The target is a DUF4258 domain-containing protein from Corynebacterium, or possibly one domain of it. Its binding site spreads across several strands, the neighboring loops and a helical stretch, mixing hydrophobic side chains with polar and charged ones.

Target sequence: MAEQGIGPDNSVNYIAKGNPSRPPNYVAGITPHAQKRMAERGVSREQVIDAVAAPDRYLWSSENNTWNVARGNLRIAINNNAWVVTVIKLR

The starting binder is an antibody Fv: VH: QVQLVQSGAEVKKPGSSVKVSCKASGGTFGLYAISWVRQAPGQGLEWMGGIVPFYEIINYAQKFQGRVTITADESTSTAYMELSSLRSEDTAVYYCARDIYDHLDLDGDINYRLGIWGQGTTVTVSS VL: QSALTQPASVSASPGQSITISCTGTSSDIGSYNSVSWYQQHPGKAPKLLIFDVSNRPSGVSHRFSGSKSGNTASLTISGLQAEDEADYYCSSNAGKNTLVFGTGTKVTVL

In silico complex, binder last:
């Protein structure tokens, strides 16, 4: 089980056993599910690419084997192969 | 080994507010729902509300809407519950509890599986 | 949102099986497969026994099992032991992103 690192700083970054210390900073692909979510929520590919390239913060999800990337009001799930698996737009 | 450690017992006067903290250690914070549950002496469990910090989603039980404020600080892995306009019937043990699973996609309802519990915080409201 | 209804108490002798009912409505138990069961010993925090109707977390005895039918969920404790004497609470989602607990059942081991 991957664990979120807990420390006193402003960062909520993960180090998981056998896992990179941070998410990919590029997008290799976007799953059909994520494309559907992007259309439903009015999120462009450029917004996703920019958020992945320069996240405000990120967390590892061991349940789903994905990184959760936050940028502004976007939350993006991306796996270690740099595929975006879902996109959430906060209000 | 995830642990939730709550702030200490409080004695409050009617009409005041209390803010209880719940610090998570040994595990992940931001992607898990944190709930607040209270139990008055000799009474059952009562869900007050919950938060998923990373998604900034906050939900309150209708009974407490307007009196309870639930917040979280991801940088310190700490959730907070503040209850205002205290009355004697608010005397209870207040628990925080964390879901056993994280949340990735939020189009569905949050499923509350409260598997990790704090030790409880006794709040006594008396004049 | 009303609390889910549980019997106030149930008692049995060691080695017997008991079943605790948890009755809600079509708006909670009837609509969601999110029933959980919690055990609480005096002075202690609750402990999760069952989630998602019938799943046991790691470390929970196979003597505990859960099910539901319609608007009623059930917790069965088989092979009753002295340490099972405790209060038991069910819970369910009761609408979008809300949770409700049952009224609680005191189990007495005779």
């Amino acid at each position: 089980m991957a664990e979120q690192g807990i420390g006193p700083d402003n960062s909520v970054n993960y180090i998981a056993k056998g896992n990179p210390s941070r998410p990919p900073n590029y997008v290799a692909g976007i799953t059909p599910h994520a494309q559907k979510r992007m259309a439903e929520r009015g999120v462009s590919r450029e917004q996703v690419i920019d958020a992945v390239a320069a996240p405000d913060r990120y967390l590892w999800s061991s349940e789903n084997n994905t990184w959760n990337v936050a940028r502004g009001n976007l939350r993006i799930a991306i796996n270690n192969n740099a595929w975006v698996v879902t996109v959430i737009k906060l209000r | 080994q995830v642990q939730l450690v709550q702030s200490g017992a409080e004695v409050k006067k009617p009409g005041s507010s209390v803010k209880v903290s719940c610090k998570a250690s040994g595990g992940t914070f931001g992607l898990y729902a944190i709930s607040w549950v209270r139990q008055a002496p000799g009474q059952g469990l009562e869900w007050m509300g919950g938060i998923v910090p990373f998604y900034e989603i906050i939900n309150y039980a209708q009974k407490f809407q307007g009196r309870v404020t639930i917040t979280a600080d991801e940088s310190t892995s700490t959730a907070y519950m503040e209850l205002s306009s205290l009355r004697s019937e608010d005397t209870a043990v207040y628990y925080c509890a964390r879901d056993i699973y994280d949340h990735l996609d939020l189009d569905g309802d949050i499923n509350y599986r409260l598997g990790i519990w704090g030790q409880g915080t006794t709040v006594t409201v008396s004049s | 949102q009303s609390a889910l209804t549980q019997p106030a108490s149930v008692s049995a002798s060691p080695g017997q099986s008991i079943t605790i009912s948890c009755t809600g409505t079509s708006s909670d138990i009837g609509s969601y497969n999110s029933v959980s069961w919690y055990q609480q010993h005096p002075g202690k925090a609750p402990k999760l026994l069952i989630f998602d109707v019938s799943n046991r977390p790691s470390g929970v005895s196979h003597r505990f099992s859960g099910s539901k039918s319609g608007n009623t969920a059930s917790l069965t404790i088989s092979g009753l032991q002295a340490e099972d004497e405790a209060d038991y609470y069910c819970s369910s989602n009761a609408g979008k992103n809300t949770l409700v607990f049952g009224t609680g059942t005191k189990v007495t081991v005779l």

Every structure and binding effect here comes from computation, with nothing measured. Numbering runs sequentially along each chain rather than following an antibody scheme. Binder residues are labelled heavy or light, and all others are the target's. Each design is built on and compared with the best so far, called the reference, which changes only when it is beaten.

We begin with arginine in place of heavy Gly30, aspartate in place of heavy Tyr101 and glycine in place of heavy Asp102. This form is predicted to perform far worse than the reference, with no reliable pose. Heavy Tyr101 rests against target Glu63, so aspartate there may be repelled, and glycine cannot keep the side-chain hydrogen bond from heavy Asp102 to Ser61. Blame can't be assigned to any one replacement.

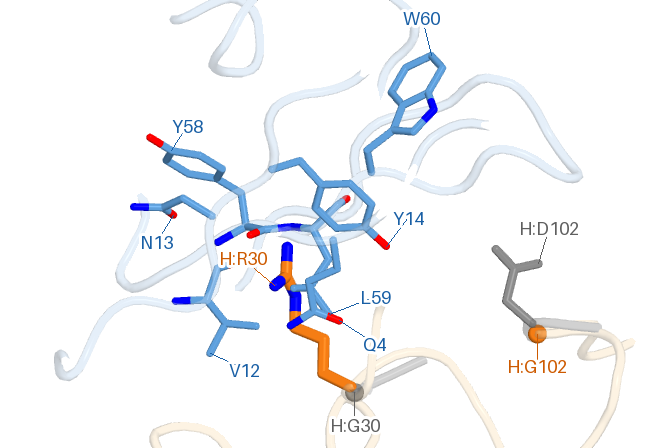
Glycine in place of heavy Asp102 and arginine in place of heavy Gly30, overlaid on the earlier pose near target Tyr58, Leu59 and Trp60, with old side chains gray, new ones orange and the target blue. Here and below, any dashes link polar atoms that lie close in one sampled model; only those that persist from model to model count as bonds in the text.

Next come glycine in place of heavy Thr28, isoleucine in place of heavy Phe54 and arginine in place of heavy Leu104. The takeaway: predicted binding deteriorates sharply. No dependable pose emerges, and several contacts are at stake. Heavy Thr28 hydrogen-bonds to the backbone of Gln4, heavy Leu104 touches Asn64 and Ala77, and heavy Phe54 covers a broad patch around Leu59 and Ala70.

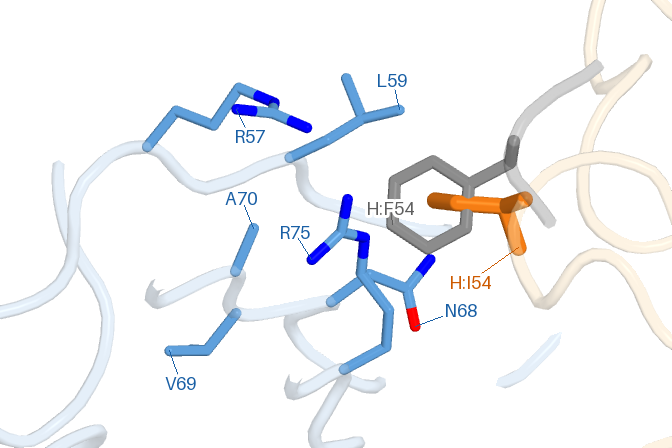
Isoleucine in place of heavy Phe54, with target Arg57, Leu59, Asn68, Ala70 and Arg75.

Proline in place of heavy Leu106 makes the antibody bind worse in the prediction. The leucine only grazes Ile88, so lost packing hardly explains it. Proline may restrict the CDR-H3 loop awkwardly in this sequence, but the pose is too uncertain to tell.

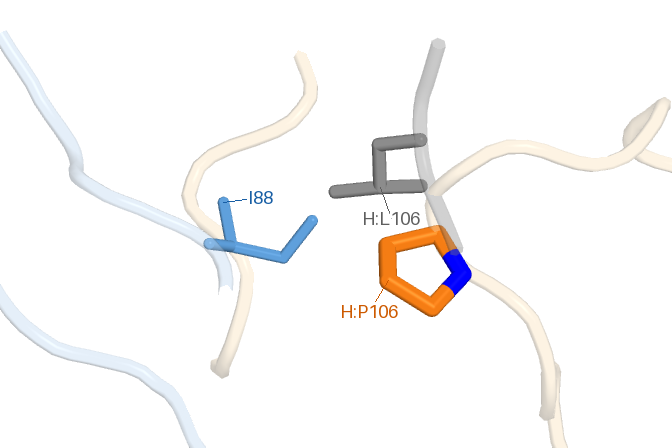
Proline in place of heavy Leu106, beside target Ile88.

Relative to the reference, proline in place of heavy Leu104 leaves the predicted interaction about as strong. Proline keeps the leucine's contact with Asn64 but drops Ala77. The pose shifts, costing heavy Asp105 its hydrogen bond to His33 and heavy Asp107 its salt bridge to Arg41. Heavy Asp107 also escapes the like-charged Glu40, which may compensate.

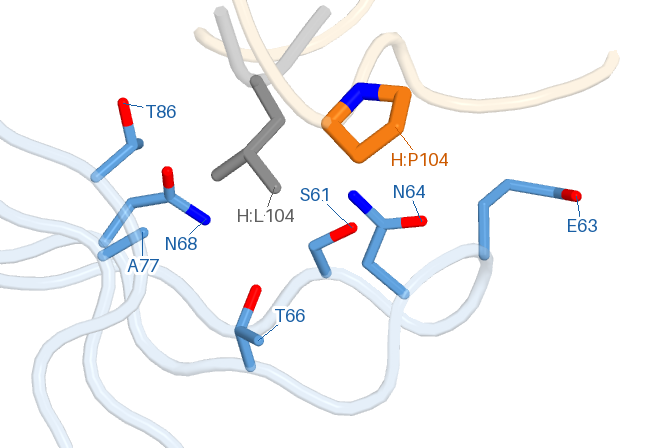
Proline in place of heavy Leu104, with target Glu63, Asn64 and Ala77.

With proline in place of heavy Gly27, valine in place of heavy Leu31 and tyrosine in place of heavy Asp107, the modelled interaction is greatly weakened. There is no trustworthy pose to inspect. Still, tyrosine lacks the charge that pairs heavy Asp107 with Arg37 and Arg41, and valine may fall short of the leucine's reach to Leu59, Ser61 and Asn68.

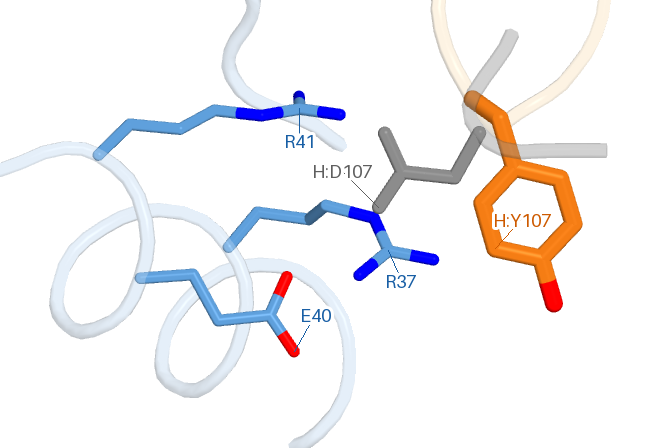
Tyrosine in place of heavy Asp107, with target Arg37, Glu40 and Arg41.

Another design has phenylalanine in place of heavy Tyr55, glutamate in place of heavy Asp102 and lysine in place of light Asn55. The combination is predicted to help binding, and it becomes the reference. In a shifted pose, the longer glutamate keeps the hydrogen bond to Ser61 and adds packing and a backbone hydrogen bond with Glu63, despite their like charges. Heavy Phe55 stays on Arg75 but gives up the tyrosine's contacts with Asn68 and Ile88, while light Lys55 makes no lasting contact. The glutamate is a plausible contributor, though it isn't isolated here.

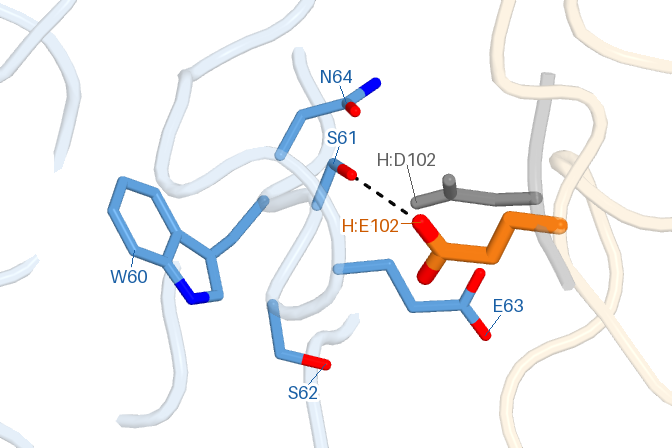
Glutamate in place of heavy Asp102, along target Trp60 to Asn64.

Now take phenylalanine in place of heavy His103, proline in place of heavy Leu104 and proline in place of heavy Leu106. This form is predicted to perform far better than the reference, and all three carry forward. Heavy Phe103 lies against hydrophobic Ile88, where the histidine had no stable contact. The leucines' packing on Glu63, Thr86 and Ile88 gives way to backbone hydrogen bonds, from heavy Pro104 to Asn64 and from heavy Pro106 to His33. Neither proline helped alone in the starting antibody, so their value may depend on the surrounding loop, perhaps through stiffening a shape that suits the new ring.

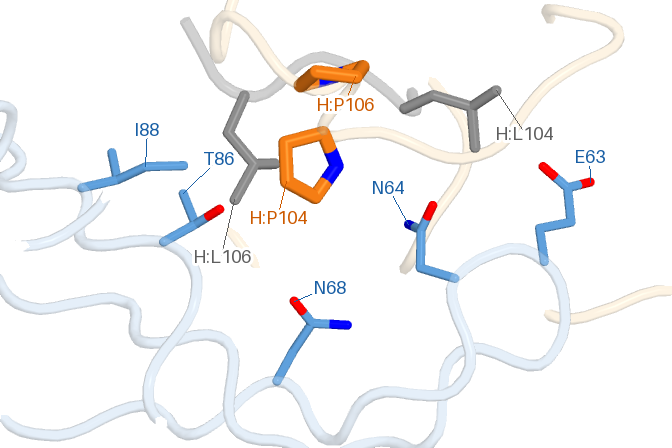
Prolines in place of heavy Leu104 and heavy Leu106, with target Asn64, Thr86 and Ile88.

For tryptophan in place of heavy Leu31, aspartate in place of heavy Phe55 and asparagine in place of heavy Phe103, the takeaway is that predicted binding deteriorates badly. The complex has no convincing pose. Both phenylalanines touch Ile88, which small polar groups would cover poorly, and tryptophan may crowd Leu59 and Ser61.

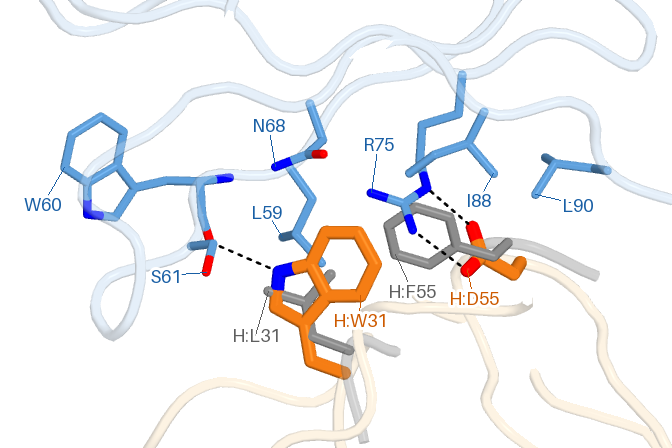
Tryptophan in place of heavy Leu31 and aspartate in place of heavy Phe55, with target Leu59, Ser61, Arg75 and Ile88.

Lysine in place of heavy Tyr32 is expected to make the antibody bind better, and it joins the reference. The tyrosine's hydrogen bond to Glu63 becomes a salt bridge. A positive charge likely suits this spot, especially with acidic heavy Glu102 also close to Glu63.

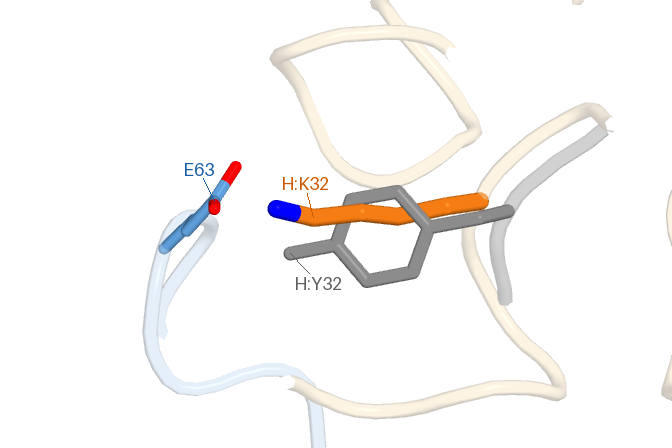
Lysine in place of heavy Tyr32, beside target Glu63.

Relative to the reference, arginine in place of heavy Leu31 makes the predicted interaction much weaker. No pose is well defined. The leucine sits against Leu59 and Ser61, an uncharged surface that probably accommodates a long, charged side chain poorly.

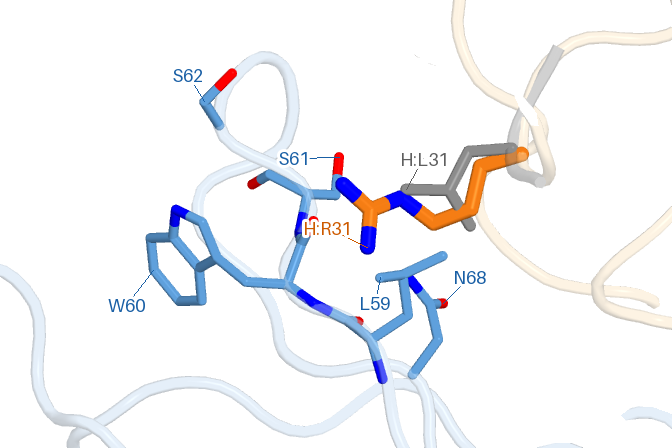
Arginine in place of heavy Leu31, overlaid on the earlier pose near target Leu59, Ser61 and Asn68.

In the design with alanine in place of heavy Gly30, alanine in place of heavy Gly115 and aspartate in place of light Lys96, the computed interaction is weakened. Heavy position 30 just brushes Leu59 either way, and the other two hold no contact. Elsewhere, heavy Thr28 leaves Leu59 and heavy Glu102 loses a hydrogen bond to the Glu63 backbone, suggesting an indirect effect.

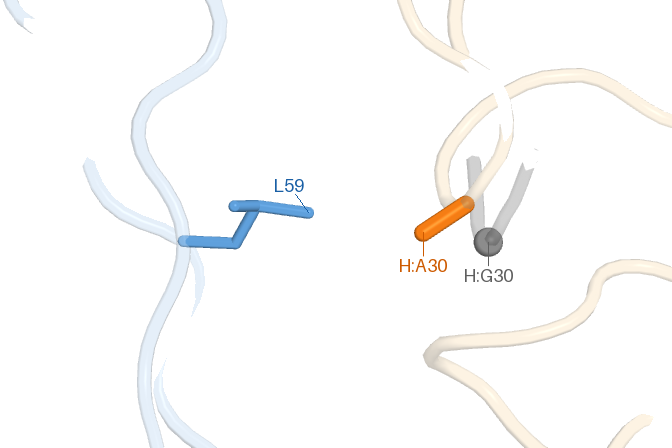
Alanine in place of heavy Gly30, beside target Leu59.

For this binder, valine in place of heavy Glu102 hinders predicted binding. Valine still touches Glu63, but the hydrogen bonds along Ser61 to Asn64 vanish, as do the heavy Lys32 salt bridge and the heavy Thr28 contact with Leu59. That network appears to be worth more than relief from a like charge.

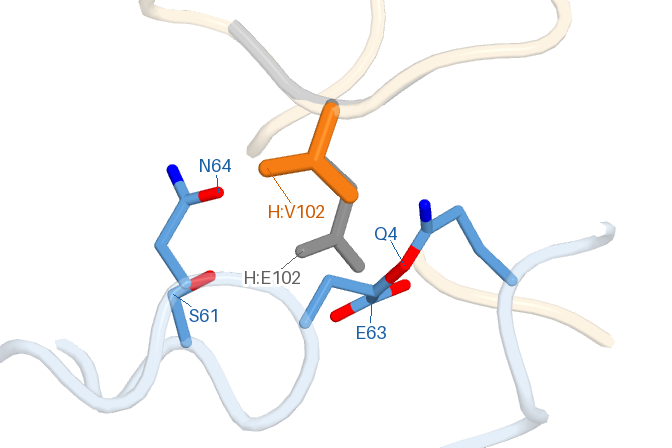
Valine in place of heavy Glu102, with the old binder overlaid on the new pose near target Ser61, Glu63 and Asn64.

The form with methionine in place of heavy Thr28, glutamine in place of heavy Glu56 and threonine in place of heavy Asp105 is predicted to perform far worse than the reference. Methionine keeps the Leu59 contact, and heavy position 105 remains marginal. Neutral glutamine, however, forfeits the salt bridges to Arg57 and Arg75, and heavy Asp107 loses its bridge to Arg37. A new bridge from heavy Glu74 to Arg57 apparently can't make up the difference.

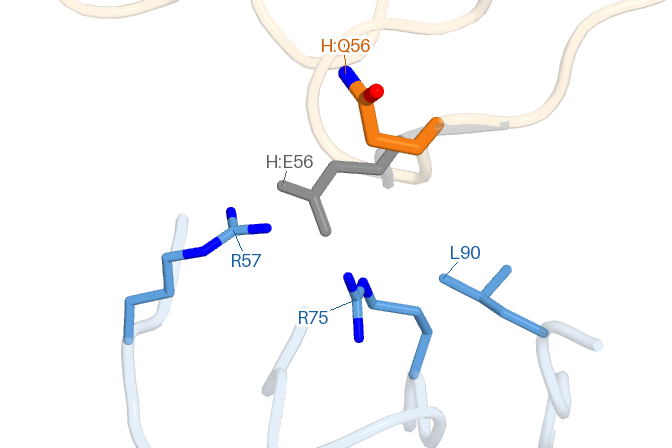
Glutamine in place of heavy Glu56, with target Arg57, Arg75 and Leu90.

Consider phenylalanine in place of heavy Leu31, asparagine in place of heavy Lys32 and lysine in place of heavy Asp107. The takeaway: modelled binding deteriorates steeply. The ring extends the leucine's contacts to Trp60 and Asn68, but the other two replacements drop the salt bridges to Glu63 and Arg37. Extra packing seems a poor trade for matched charges.

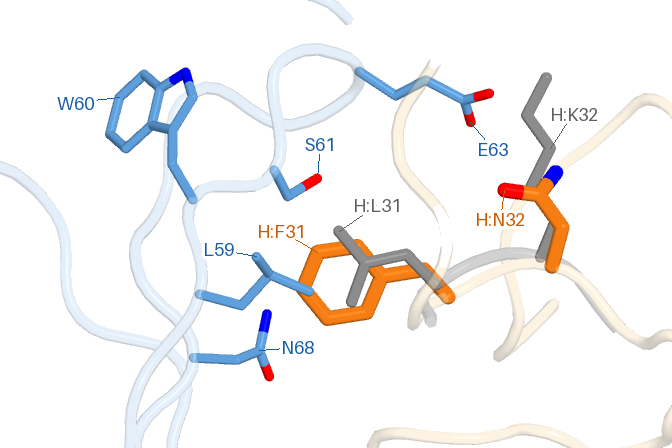
Phenylalanine in place of heavy Leu31 and asparagine in place of heavy Lys32, with target Leu59, Trp60, Glu63 and Asn68.

Leucine in place of heavy Phe54, isoleucine in place of heavy Glu56 and isoleucine in place of heavy Pro104 together make the antibody bind far worse in the prediction. The pose moves, and heavy Leu54 touches only Asn68 and Arg75, abandoning the ring's hold on Arg57, Tyr58, Leu59 and Ala70. Heavy Ile56 trades its salt bridges for contact with Leu90, and heavy Ile104 meets Asn64 without the backbone hydrogen bond.

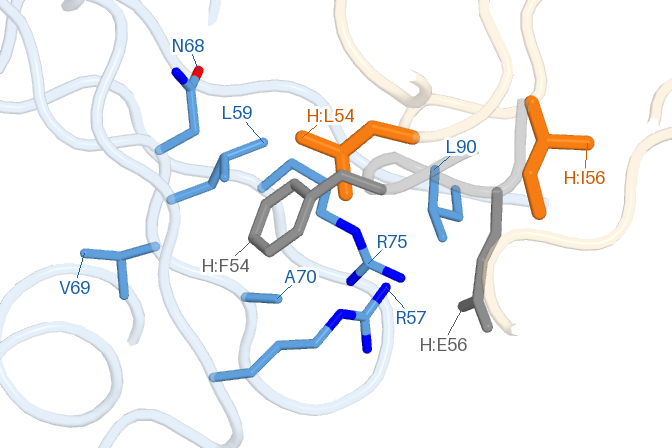
Leucine in place of heavy Phe54 and isoleucine in place of heavy Glu56, with target Arg57, Leu59, Arg75 and Leu90.

Relative to the reference, isoleucine in place of heavy Leu31, threonine in place of heavy Phe55 and serine in place of heavy Asp107 make the expected interaction far weaker. Isoleucine keeps the leucine's partners. Threonine holds Arg75 but loses Asn68 and Ile88, and serine scarcely reaches Arg37. Heavy Asp109 takes over that salt bridge, so lost packing or the lost bond from heavy Pro106 to His33 may matter too.

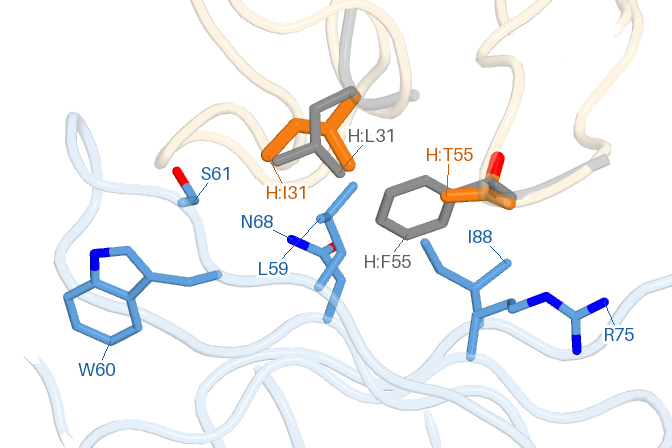
Threonine in place of heavy Phe55 and isoleucine in place of heavy Leu31, with target Leu59, Asn68, Arg75 and Ile88.

With threonine in place of heavy Phe54, leucine in place of heavy Phe103 and arginine in place of heavy Pro106, the predicted interaction is severely weakened. No credible pose is found. The design removes the rings covering Leu59 and Ile88, along with the proline whose backbone binds His33, and their effects can't be separated.

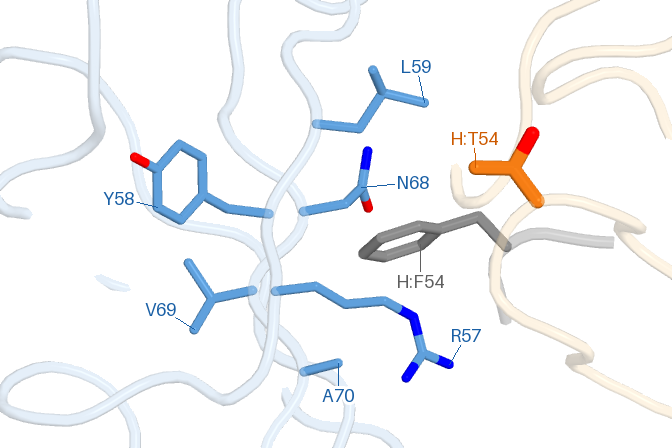
Threonine in place of heavy Phe54, with target Arg57, Tyr58, Leu59 and Ala70.

For this binder, arginine in place of heavy Phe54 greatly hinders predicted binding. The pose is again unresolved. Arginine would bring positive charge next to Arg57 and remove a broad hydrophobic ring. Since the uncharged substitutes also appear only in much weaker designs, the ring's shape probably matters as well.

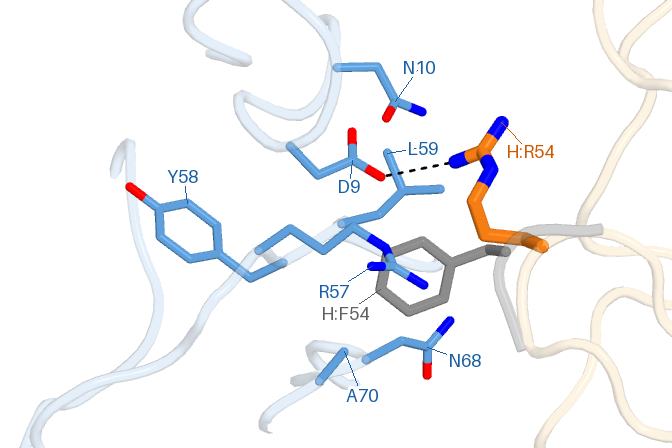
Arginine in place of heavy Phe54, with target Arg57, Tyr58, Leu59, Asn68 and Ala70.

The best design overall is the reference that gained heavy Lys32. It also carries heavy Phe55, heavy Glu102, heavy Phe103, heavy Pro104, heavy Pro106 and light Lys55. It is predicted to bind far better than the start, with a confidently modelled interface.

Its sequence: VH: QVQLVQSGAEVKKPGSSVKVSCKASGGTFGLKAISWVRQAPGQGLEWMGGIVPFFEIINYAQKFQGRVTITADESTSTAYMELSSLRSEDTAVYYCARDIYEFPDPDGDINYRLGIWGQGTTVTVSS VL: QSALTQPASVSASPGQSITISCTGTSSDIGSYNSVSWYQQHPGKAPKLLIFDVSKRPSGVSHRFSGSKSGNTASLTISGLQAEDEADYYCSSNAGKNTLVFGTGTKVTVL

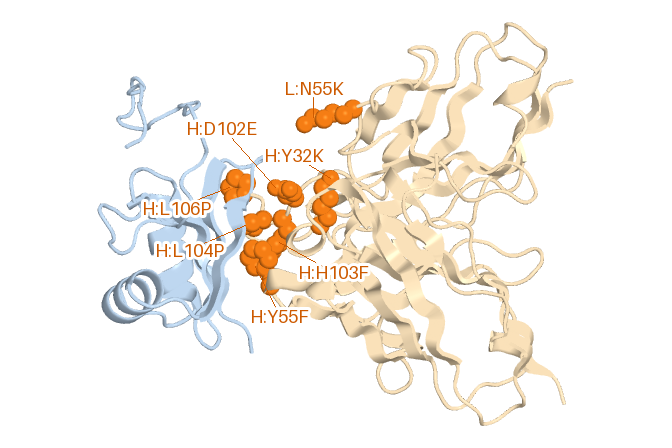
The whole final complex, with the target pale blue, the binder pale orange and side chains that differ from the start as orange spheres.

So what does this target want? The predictions favor a heavy-chain interface built on hydrophobic packing: phenylalanine at heavy 54 over Leu59 and Ala70, leucine at heavy 31 against Leu59 and Ser61, and aromatic rings at heavy 55 and heavy 103 against Ile88. Around these they favor matched charges, with lysine at heavy 32 for Glu63, glutamate at heavy 56 for Arg57 and Arg75, and aspartate at heavy 107 for Arg37. In CDR-H3 they favor a hydrogen-bonding glutamate at heavy 102, plus prolines at heavy 104 and heavy 106 when these accompany heavy Phe103.

They disfavor arginine at heavy 31 or heavy 54 and valine at heavy 102, each tested alone, as is the gain from heavy Lys32. Shrinking the other rings or removing the other charge pairs also looks unwise, though that evidence comes from combined replacements.